Q: The target is the DUF503 domain-containing protein from a Chloroflexota bacterium.

Target sequence: MTSKGAPLCSRAPQIPRMIMKSCVNWSKMNSFLAAKVVIGVARIVLHVPESGSLKSKRQVVSGLLRRLRQELKVAAAEVGELDRWQLAEIAIVTVSGDGRQADRVLAAALAFVEAHADGAQVTDVSTELLPL

Starting minibinder: QSPSSKKIAKLIFKKIKRYFSSPRNRRIGLLIWAALAALIRELSGDEKKAQEFIRKLAKAFENGDEKEFEEIFDEFLA

The two are predicted to dock like this:
Amino acid sequence: MTSKGAPLCSRAPQIPRMIMKSCVNWSKMNSFLAAKVVIGVARIVLHVPESGSLKSKRQVVSGLLRRLRQELKVAAAEVGELDRWQLAEIAIVTVSGDGRQADRVLAAALAFVEAHADGAQVTDVSTELLPL
Amino acid sequence: QSPSSKKIAKLIFKKIKRYFSSPRNRRIGLLIWAALAALIRELSGDEKKAQEFIRKLAKAFENGDEKEFEEIFDEFLA
């Protein structure tokens, strides 16, 4: 019998690995930020009803996160419910030139999750725009 | 290090500071930081210095140490 406060809860998510994958050309940072940058954040709760272990939940979620990053060029990670066998909370982040584009990317990401979360169901969604 | 870059960095800091409130929120803040880190890397001109800065900030986020986060940010912008 293992404590829920064991080292698994202290393991870093794959967020730092994503830092190395950016291909966006920001050679004129001051120009971009002066022209206004919007950060879009979506939080999505997934229910994985057929999962019987943390391993099986993580296989479903990690596959979905990888496809989100590759297909939509968004930052994405599991951020909550990390120790639950049948629940996951993921976050998706986009950086866009205006709020309408940020909204479109987040909507596309949600549609992608709904269409490709084989074995999982979206049970809650929240979104936020953070203009700089 | 231009005054415009310092101003922009402080605006970024202000927007992500609110994500220090819980371990879940800190993971979201770190994800936002990851999405912006490529921009910081391009502007620094020194990949090793930028990577060190990114690692230090990630550690401050994981520890929940908001004061350390501010100090690391100010040091990078100096």
């Amino acid at each position: 019998m293992t404590s829920k406060g064991a080292p698994l809860c202290s393991r870093a998510p794959q967020i730092p690995r994503m830092i190395m994958k950016s291909c966006v050309n920001w050679s004129k940072m001051n120009s971009f930020l002066a022209a206004k940058v919007v950060i879009g954040v979506a939080r999505i709760v997934l229910h994985v009803p057929e999962s019987g272990s943390l391993k099986s939940k993580r296989q479903v979620v990690s596959g979905l996160l990888r496809r989100l990053r590759q297909e939509l060029k968004v930052a994405a990670a599991e951020v909550g419910e990390l120790d639950r066998w049948q629940l996951a909370e993921i976050a998706i982040v986009t950086v866009s030139g205006d709020g309408r584009q940020a909204d479109r990317v987040l909507a596309a990401a949600l549609a992608f999750v709904e269409a490709h979360a084989d074995g999982a169901q979206v049970t809650d969604v929240s979104t936020e725009l953070l203009p700089l | 290090q231009s005054p415009s870059s310092k101003k922009i960095a402080k605006l970024i800091f202000k927007k992500i500071k609110r994500y220090f409130s819980s371990p879940r929120n800190r993971r979201i803040g770190l994800l936002i930081w990851a999405a912006l880190a490529a921009l910081i890397r391009e502007l620094s001109g020194d990949e090793k210095k930028a990577q060190e800065f990114i690692r230090k900030l990630a550690k401050a986020f994981e520890n929940g140490d908001e004061k350390e986060f501010e100090e690391i940010f100010d040091e990078f912008l100096a």

A: All structures and binding effects here are computed estimates that experiments would have to confirm.

Q: How would you characterise the binding outcome of p.Arg24His, p.Leu36Tyr and p.Gln51Glu in the binder?

A: Predicted binding is impaired, so the starting sequence stays as the working design. In the binder's second helix, His24 gives up arginine's salt bridge to target Glu89, and Tyr36 loses leucine's hydrophobic contact with target Val95. Glu51 makes no lasting contact, and the binder repositions. Either loss could matter.

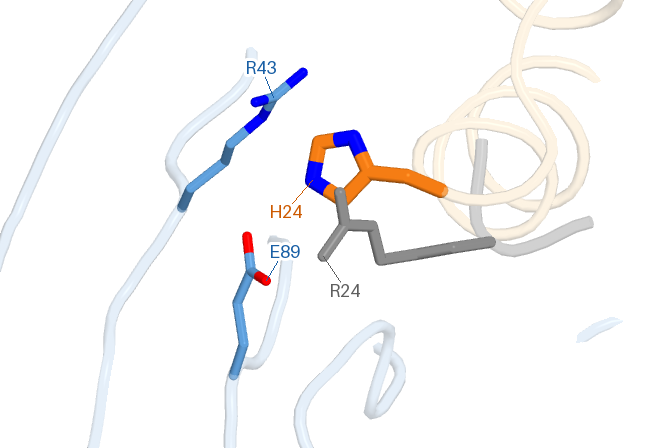
Binder p.Arg24His near target Arg43 and Glu89, with the old side chain gray, the new one orange and target residues blue. The close-ups each come from a single predicted structure, whose polar contacts are dashed; the text follows the consensus of the predictions, so the two can differ.

Q: Imagine a mutant with p.Ser5Asn, p.Arg18Ile and p.Arg27Ile. How would its affinity compare?

A: Predicted affinity is comparable, and the mutations are not kept. Ile18 forfeits the salt bridge to target Glu128. Ile27 still touches target Val79 but loses the hydrogen bond to its backbone and the contact with Leu82. Asn5 gains a hydrogen bond to target Asn30 as the binder resettles, so gains and losses may cancel.

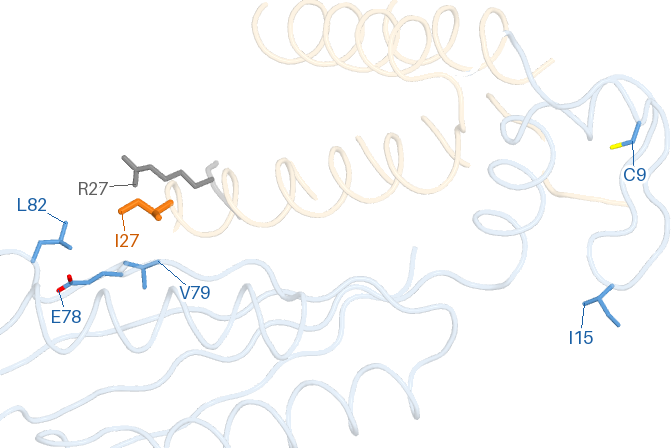
Binder p.Arg27Ile with target Glu78, Val79 and Leu82.

Q: Is combining p.Ile8Leu, p.Ile32Leu and p.Ile54Thr harmful or helpful?

A: Very harmful, the predictions suggest, so it is dropped. No reliable bound arrangement emerges. Binder Ile8 lay against target Leu33, and binder Ile32 against the strand residues Ile39, Val41 and Val93. Leucine's different branching may fit poorly, or a polar residue at 54, away from the interface, may unsettle the binder's fold.

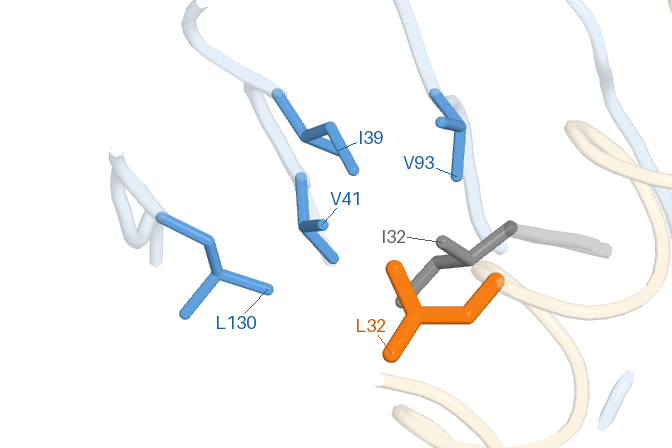
Binder p.Ile32Leu with target Ile39, Val41 and Val93.

Q: Does p.Ala38Arg improve recognition of the target?

A: Yes, predicted recognition improves, and this becomes the working design. In the second helix, Ala38 only grazed target Trp26, while arginine brushes Lys73 and Val74. Binder Lys49 also comes to rest on target Trp26. These modest contacts do not clearly explain the gain.

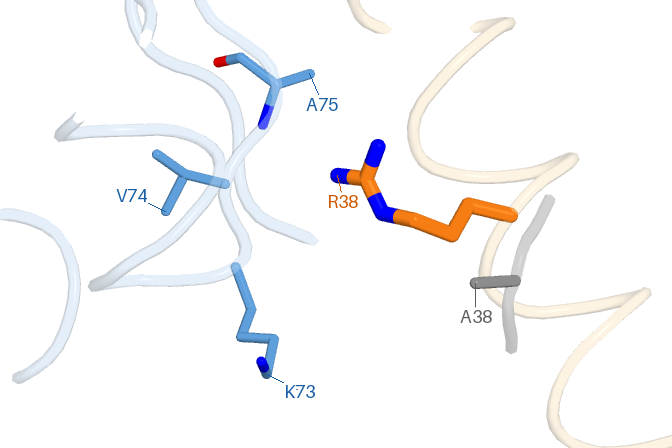
Binder p.Ala38Arg with target Lys73, Val74 and Ala75.

Q: What is the binding outcome of p.Lys15Ile, p.Leu36Phe and p.Leu77Phe?

A: Predicted binding is essentially unchanged, and the working design stands. Ile15 trades a hydrogen bond to the backbone of target Pro131 for hydrophobic contact with Ile39 and Leu130. Phe36 reaches beyond target Val95 to Ile39 and Leu132, while Phe77 exchanges target Asn30 for Leu33. The binder moves and sheds other contacts, perhaps offsetting the additions.

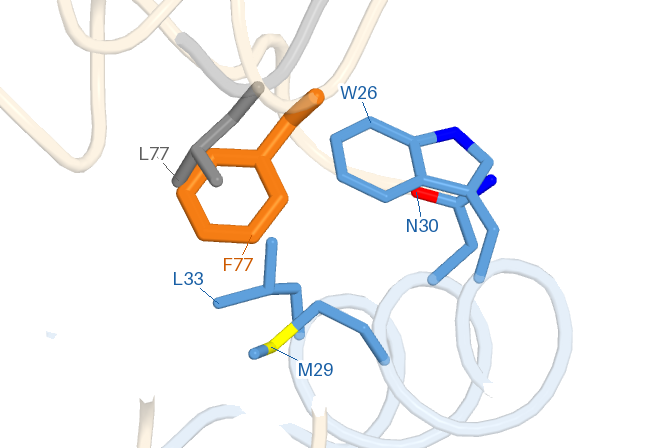
Binder p.Leu77Phe with target Met29, Asn30 and Leu33.

Q: How would affinity compare with p.Leu31Phe, p.Leu36Ile and p.Leu43Phe?

A: It is predicted to be far lower, and the mutant is discarded. The complex can no longer be modelled with confidence. Binder Leu31 nestled against target Ala75, Ala76, Ala77, Ala91 and Val93, Leu36 against target Val95, and Leu43 against target Met29 and Phe32. Aromatic rings may crowd these sites, though no single mutation can be blamed.

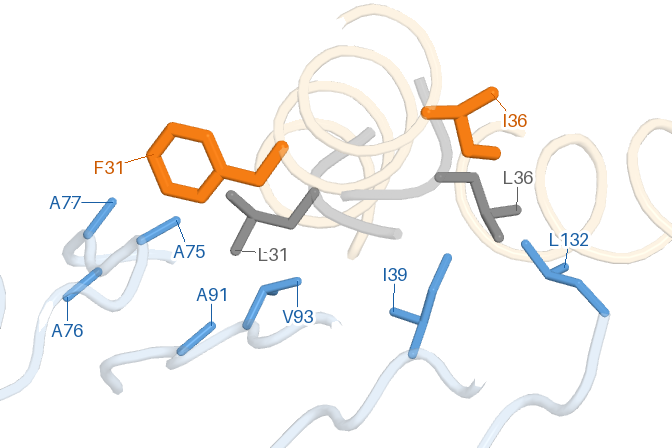
Binder p.Leu31Phe and p.Leu36Ile with target Ala75 to Ala77, Val93 and Leu132.

Q: Do p.Ile12Arg, p.Ile28Leu and p.Phe76Trp together harm or help?

A: They harm predicted binding and are left behind. Arg12 keeps contact with target Leu132 and adds hydrogen bonds to the backbone of target Phe32, Leu33 and Ala35, while Trp76 meets target Met29. However, Leu28 leaves target Arg43, Val79 and Ala91 for Val41, and the binder is displaced. New hydrogen bonds may not repay the disturbed packing.

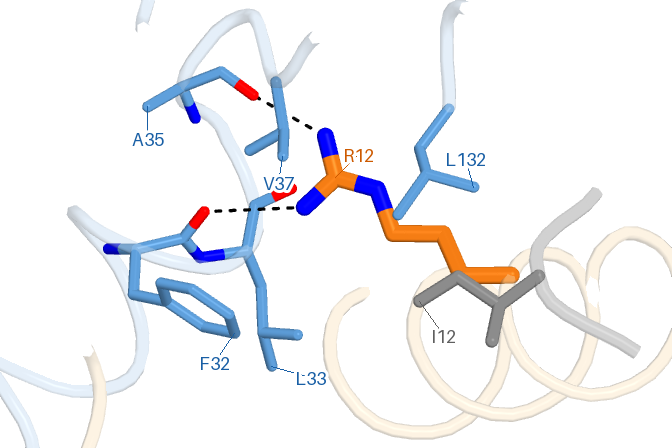
Binder p.Ile12Arg with target Phe32, Leu33, Ala35 and Leu132.

Q: Do p.Ile12Leu, p.Arg27Lys and p.Leu39Phe improve recognition?

A: Yes, predicted recognition improves greatly, making this the working design. Leu12 stays on target Leu132, and Lys27 retains target Val79 but releases Leu82. In the second helix, Phe39 keeps leucine's partners, target Phe32 and Val95, and extends to Val37, Ser96 and Gly97. The ring plausibly fills this space better, although binder Arg38 also gains a hydrogen bond to the backbone of target Lys73.

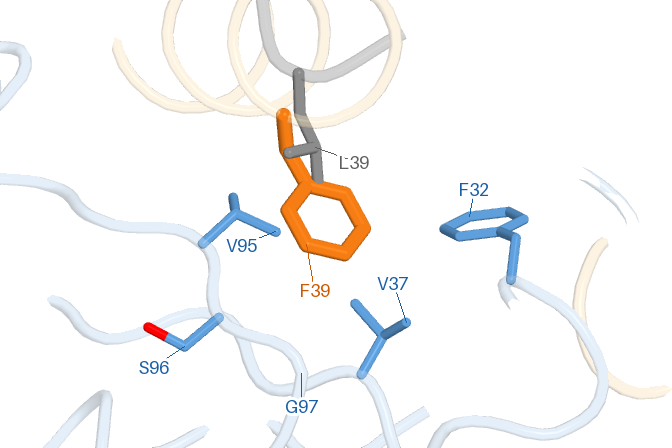
Binder p.Leu39Phe with target Phe32, Val37, Val95, Ser96 and Gly97.

Q: How would you characterise p.Ser22Lys?

A: Predicted binding is impaired, so Ser22 stays. Neither residue makes steady target contact from this binder loop, so the effect looks indirect. Changing the loop may disturb the following helix, where binder Ile28, Ile32 and Ala35 lose contact with target Ala91, Ile39 and Thr94, respectively.

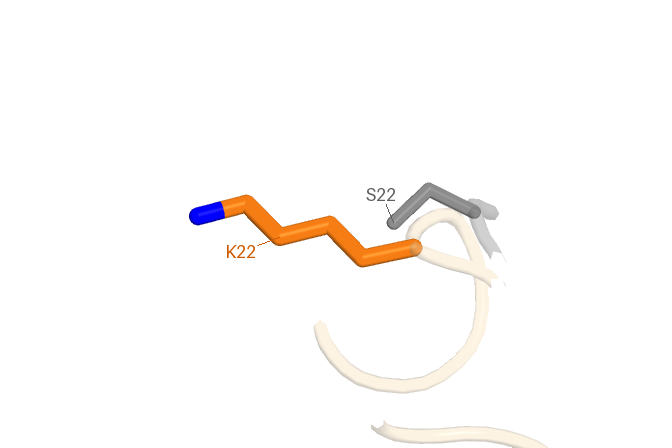
Binder p.Ser22Lys, with no target residue close enough to draw.

Q: Suppose the working design acquires p.Lys15Ile, p.Asn25Ala and p.Glu66Leu. How would affinity compare?

A: Expected affinity is much lower, and none is adopted. The binder finds no dependable placement. Ile15 and Ala25 cannot make the side-chain hydrogen bonds that went to target Pro131 and Arg43, respectively, while Glu66 had no steady target partner. Ile15 appeared earlier in a neutral mutant, which casts suspicion on the others without proving anything.

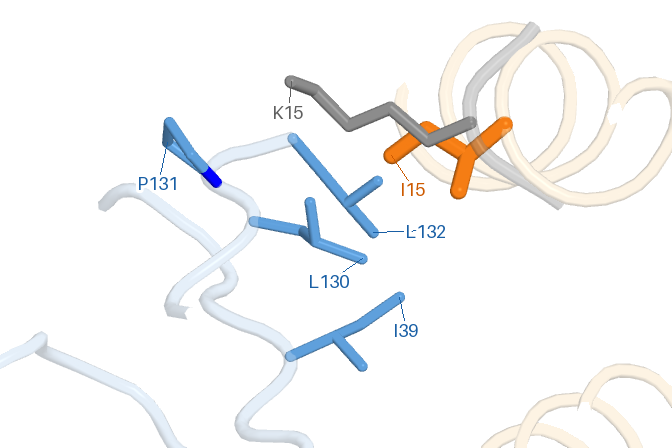
Binder p.Lys15Ile with target Ile39, Leu130, Pro131 and Leu132.

Q: Is the set p.Leu11Lys, p.Lys15Ile and p.Phe73Met harmful or helpful?

A: Helpful, by prediction, and it becomes the working design. In the first helix, Lys11 preserves the contact with target Leu132, presumably through its hydrocarbon stem. Ile15 leaves target Pro131 and Leu132 for the hydrophobic Ile39 and Leu130. Met73 loses phenylalanine's contact with target Phe32. Given Ile15's mixed history, the credit belongs to the combination.

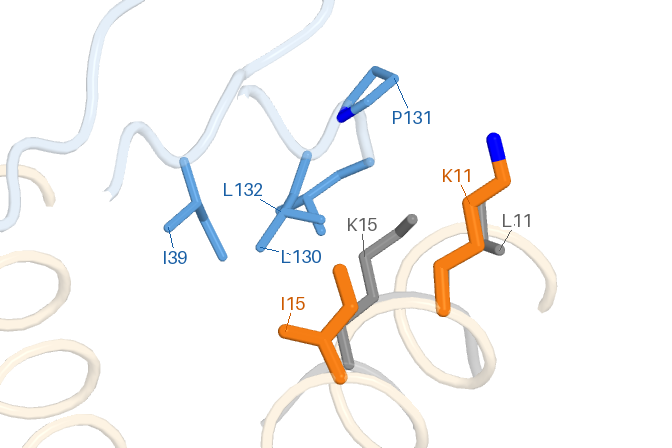
Binder p.Lys15Ile and p.Leu11Lys with target Ile39, Leu130 and Leu132.

Q: Does p.Ala34Glu improve recognition?

A: No, predicted recognition is about the same, and Ala34 remains. Glutamate leans on target Ala75, which alanine only skimmed, but its charge finds no partner, which may be why it adds little.

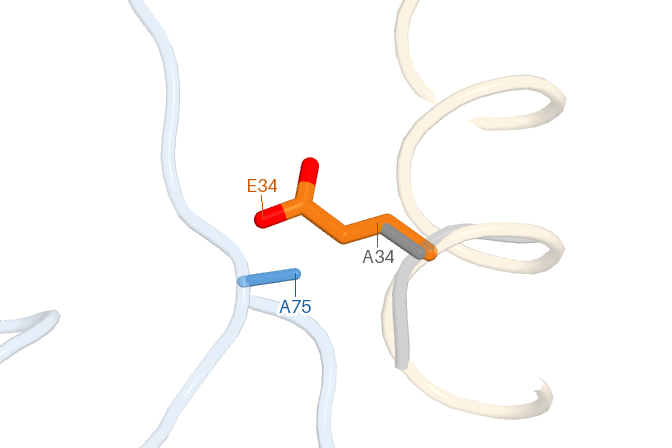
Binder p.Ala34Glu with target Ala75.

Q: What is the binding outcome of p.Phe39Leu?

A: Predicted binding is impaired, so Phe39 is retained. Leucine holds target Phe32 and Val95 but falls short of Val37, Ser96 and Gly97. The binder shifts, and its Ile40 and Leu77 lose target Phe32. This isolated reversal supports a role for the ring in the earlier gain.

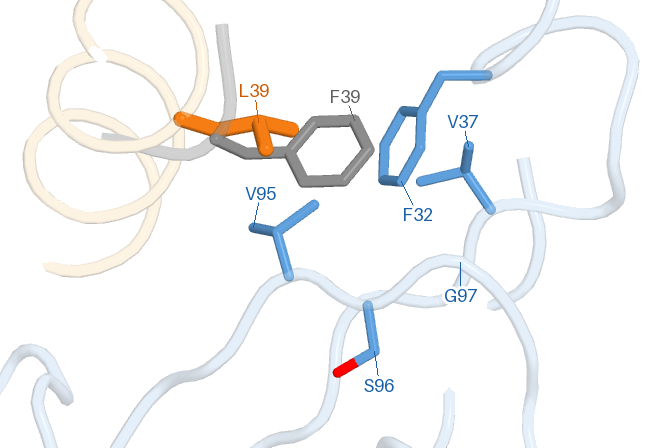
Binder p.Phe39Leu with target Phe32, Val37 and Val95 to Gly97.

Q: How would affinity compare with p.Ile8Val, p.Arg24Trp and p.Phe39Leu?

A: It is predicted to be far lower, so the working design is unchanged. Leu39 again covers less of the target. The shorter Val8 keeps target Leu132 but loses Leu33. Trp24 removes a positive charge near target Arg43, yet forms no steady contact. The mutations at 8 and 24 probably add to the cost of losing the ring.

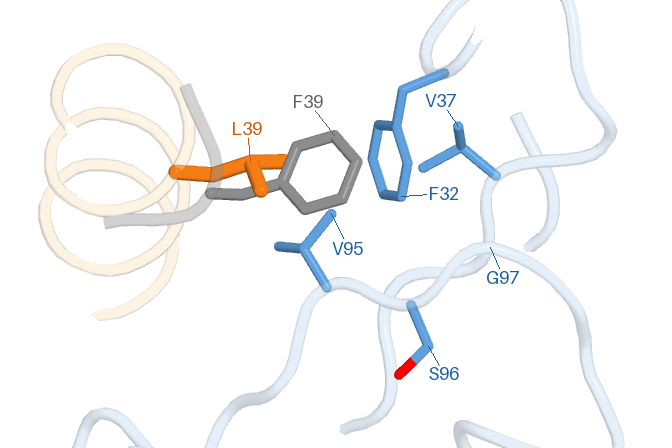
Binder p.Phe39Leu in this mutant, with target Phe32, Val37 and Val95.

Q: Is p.Leu77Ile harmful or helpful?

A: Neither, according to the prediction, and Leu77 stays. From the binder's fourth helix, both isomers touch target Phe32 and Leu33, suggesting that this hydrophobic patch accepts either shape.

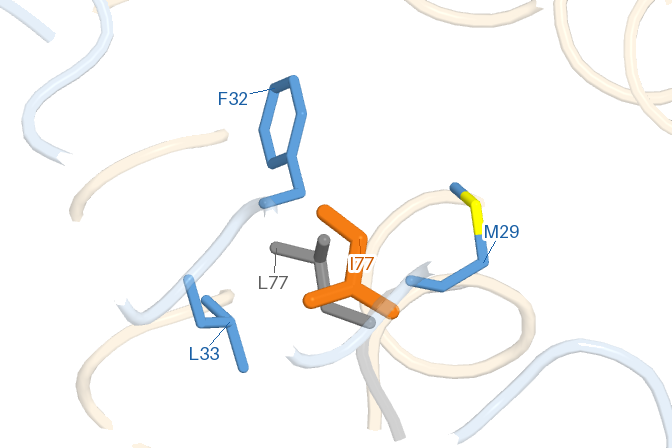
Binder p.Leu77Ile with target Met29, Phe32 and Leu33.

Q: Does p.Phe76Asn improve recognition?

A: No, predicted recognition is unaffected, and the mutation is not taken up. Both the ring and the small polar amide merely graze target Met29, so this position seems peripheral.

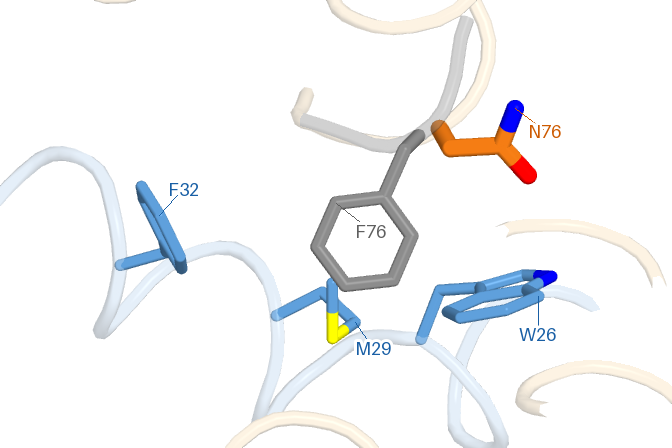
Binder p.Phe76Asn with target Trp26, Met29 and Phe32.

Q: How would you characterise p.Ile32Ser, p.Leu43Asp and p.Leu77Ile together?

A: Predicted binding is severely impaired, and the mutant is set aside. No credible complex is obtained. Binder Ile32 covered target Ile39 and Val93, and binder Leu43 lay along target Lys28, Met29 and Phe32. Since Ile77 was tolerated alone, the likely cause is placing polar serine, charged aspartate or both against largely hydrophobic surfaces.

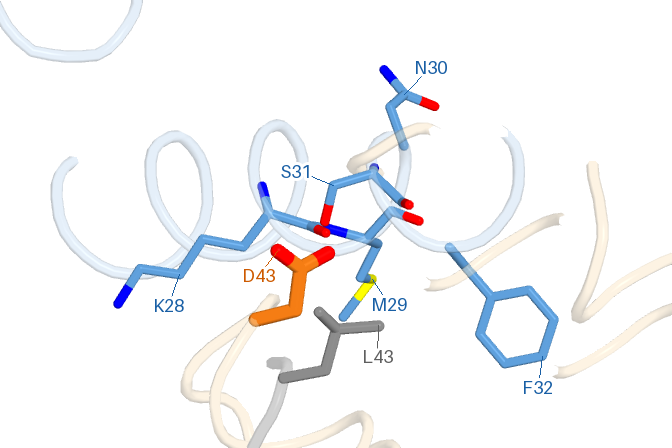
Binder p.Leu43Asp with target Lys28, Met29 and Phe32.

Q: Which design is best overall?

A: The working design carrying p.Leu11Lys, p.Ile12Leu, p.Lys15Ile, p.Arg27Lys, p.Ala38Arg, p.Leu39Phe and p.Phe73Met, which is predicted to bind far better than the starting binder.

Final sequence: QSPSSKKIAKKLFKIIKRYFSSPRNRKIGLLIWAALARFIRELSGDEKKAQEFIRKLAKAFENGDEKEFEEIMDEFLA

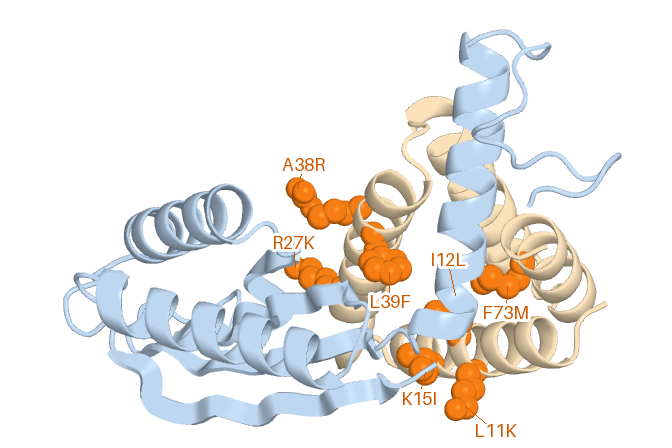
The final complex, with the target pale blue, the binder pale orange and side chains that differ from the start as orange spheres.

Q: What does this target want from a binder?

A: The predictions favor a hydrophobic second helix, with Leu31, Ile32 and Ala35 on the target's strands around Val93, Ile28 against target Arg43 and Ala91, and Leu43 against target Met29 and Phe32. The clearest individual preferences are phenylalanine over leucine at 39, spanning target Phe32 to Gly97, and arginine over alanine at 38, beside target Lys73.

In the first helix, the favored design places Ile8, Leu12 and Ile15 along target Leu33, Leu132 and Leu130. Leucine or isoleucine serves at binder position 77. Polar contacts border this core, from binder Arg18 and Tyr19 to target Glu128 and from binder Asn25 to target Arg43, though none is tested alone.

The predictions argue against shrinking binder Phe39 to leucine or putting lysine at loop position 22. With less certainty, because the mutations came in groups, they also discourage added bulk at 31 and 43 and polar or charged side chains at 32 and 43.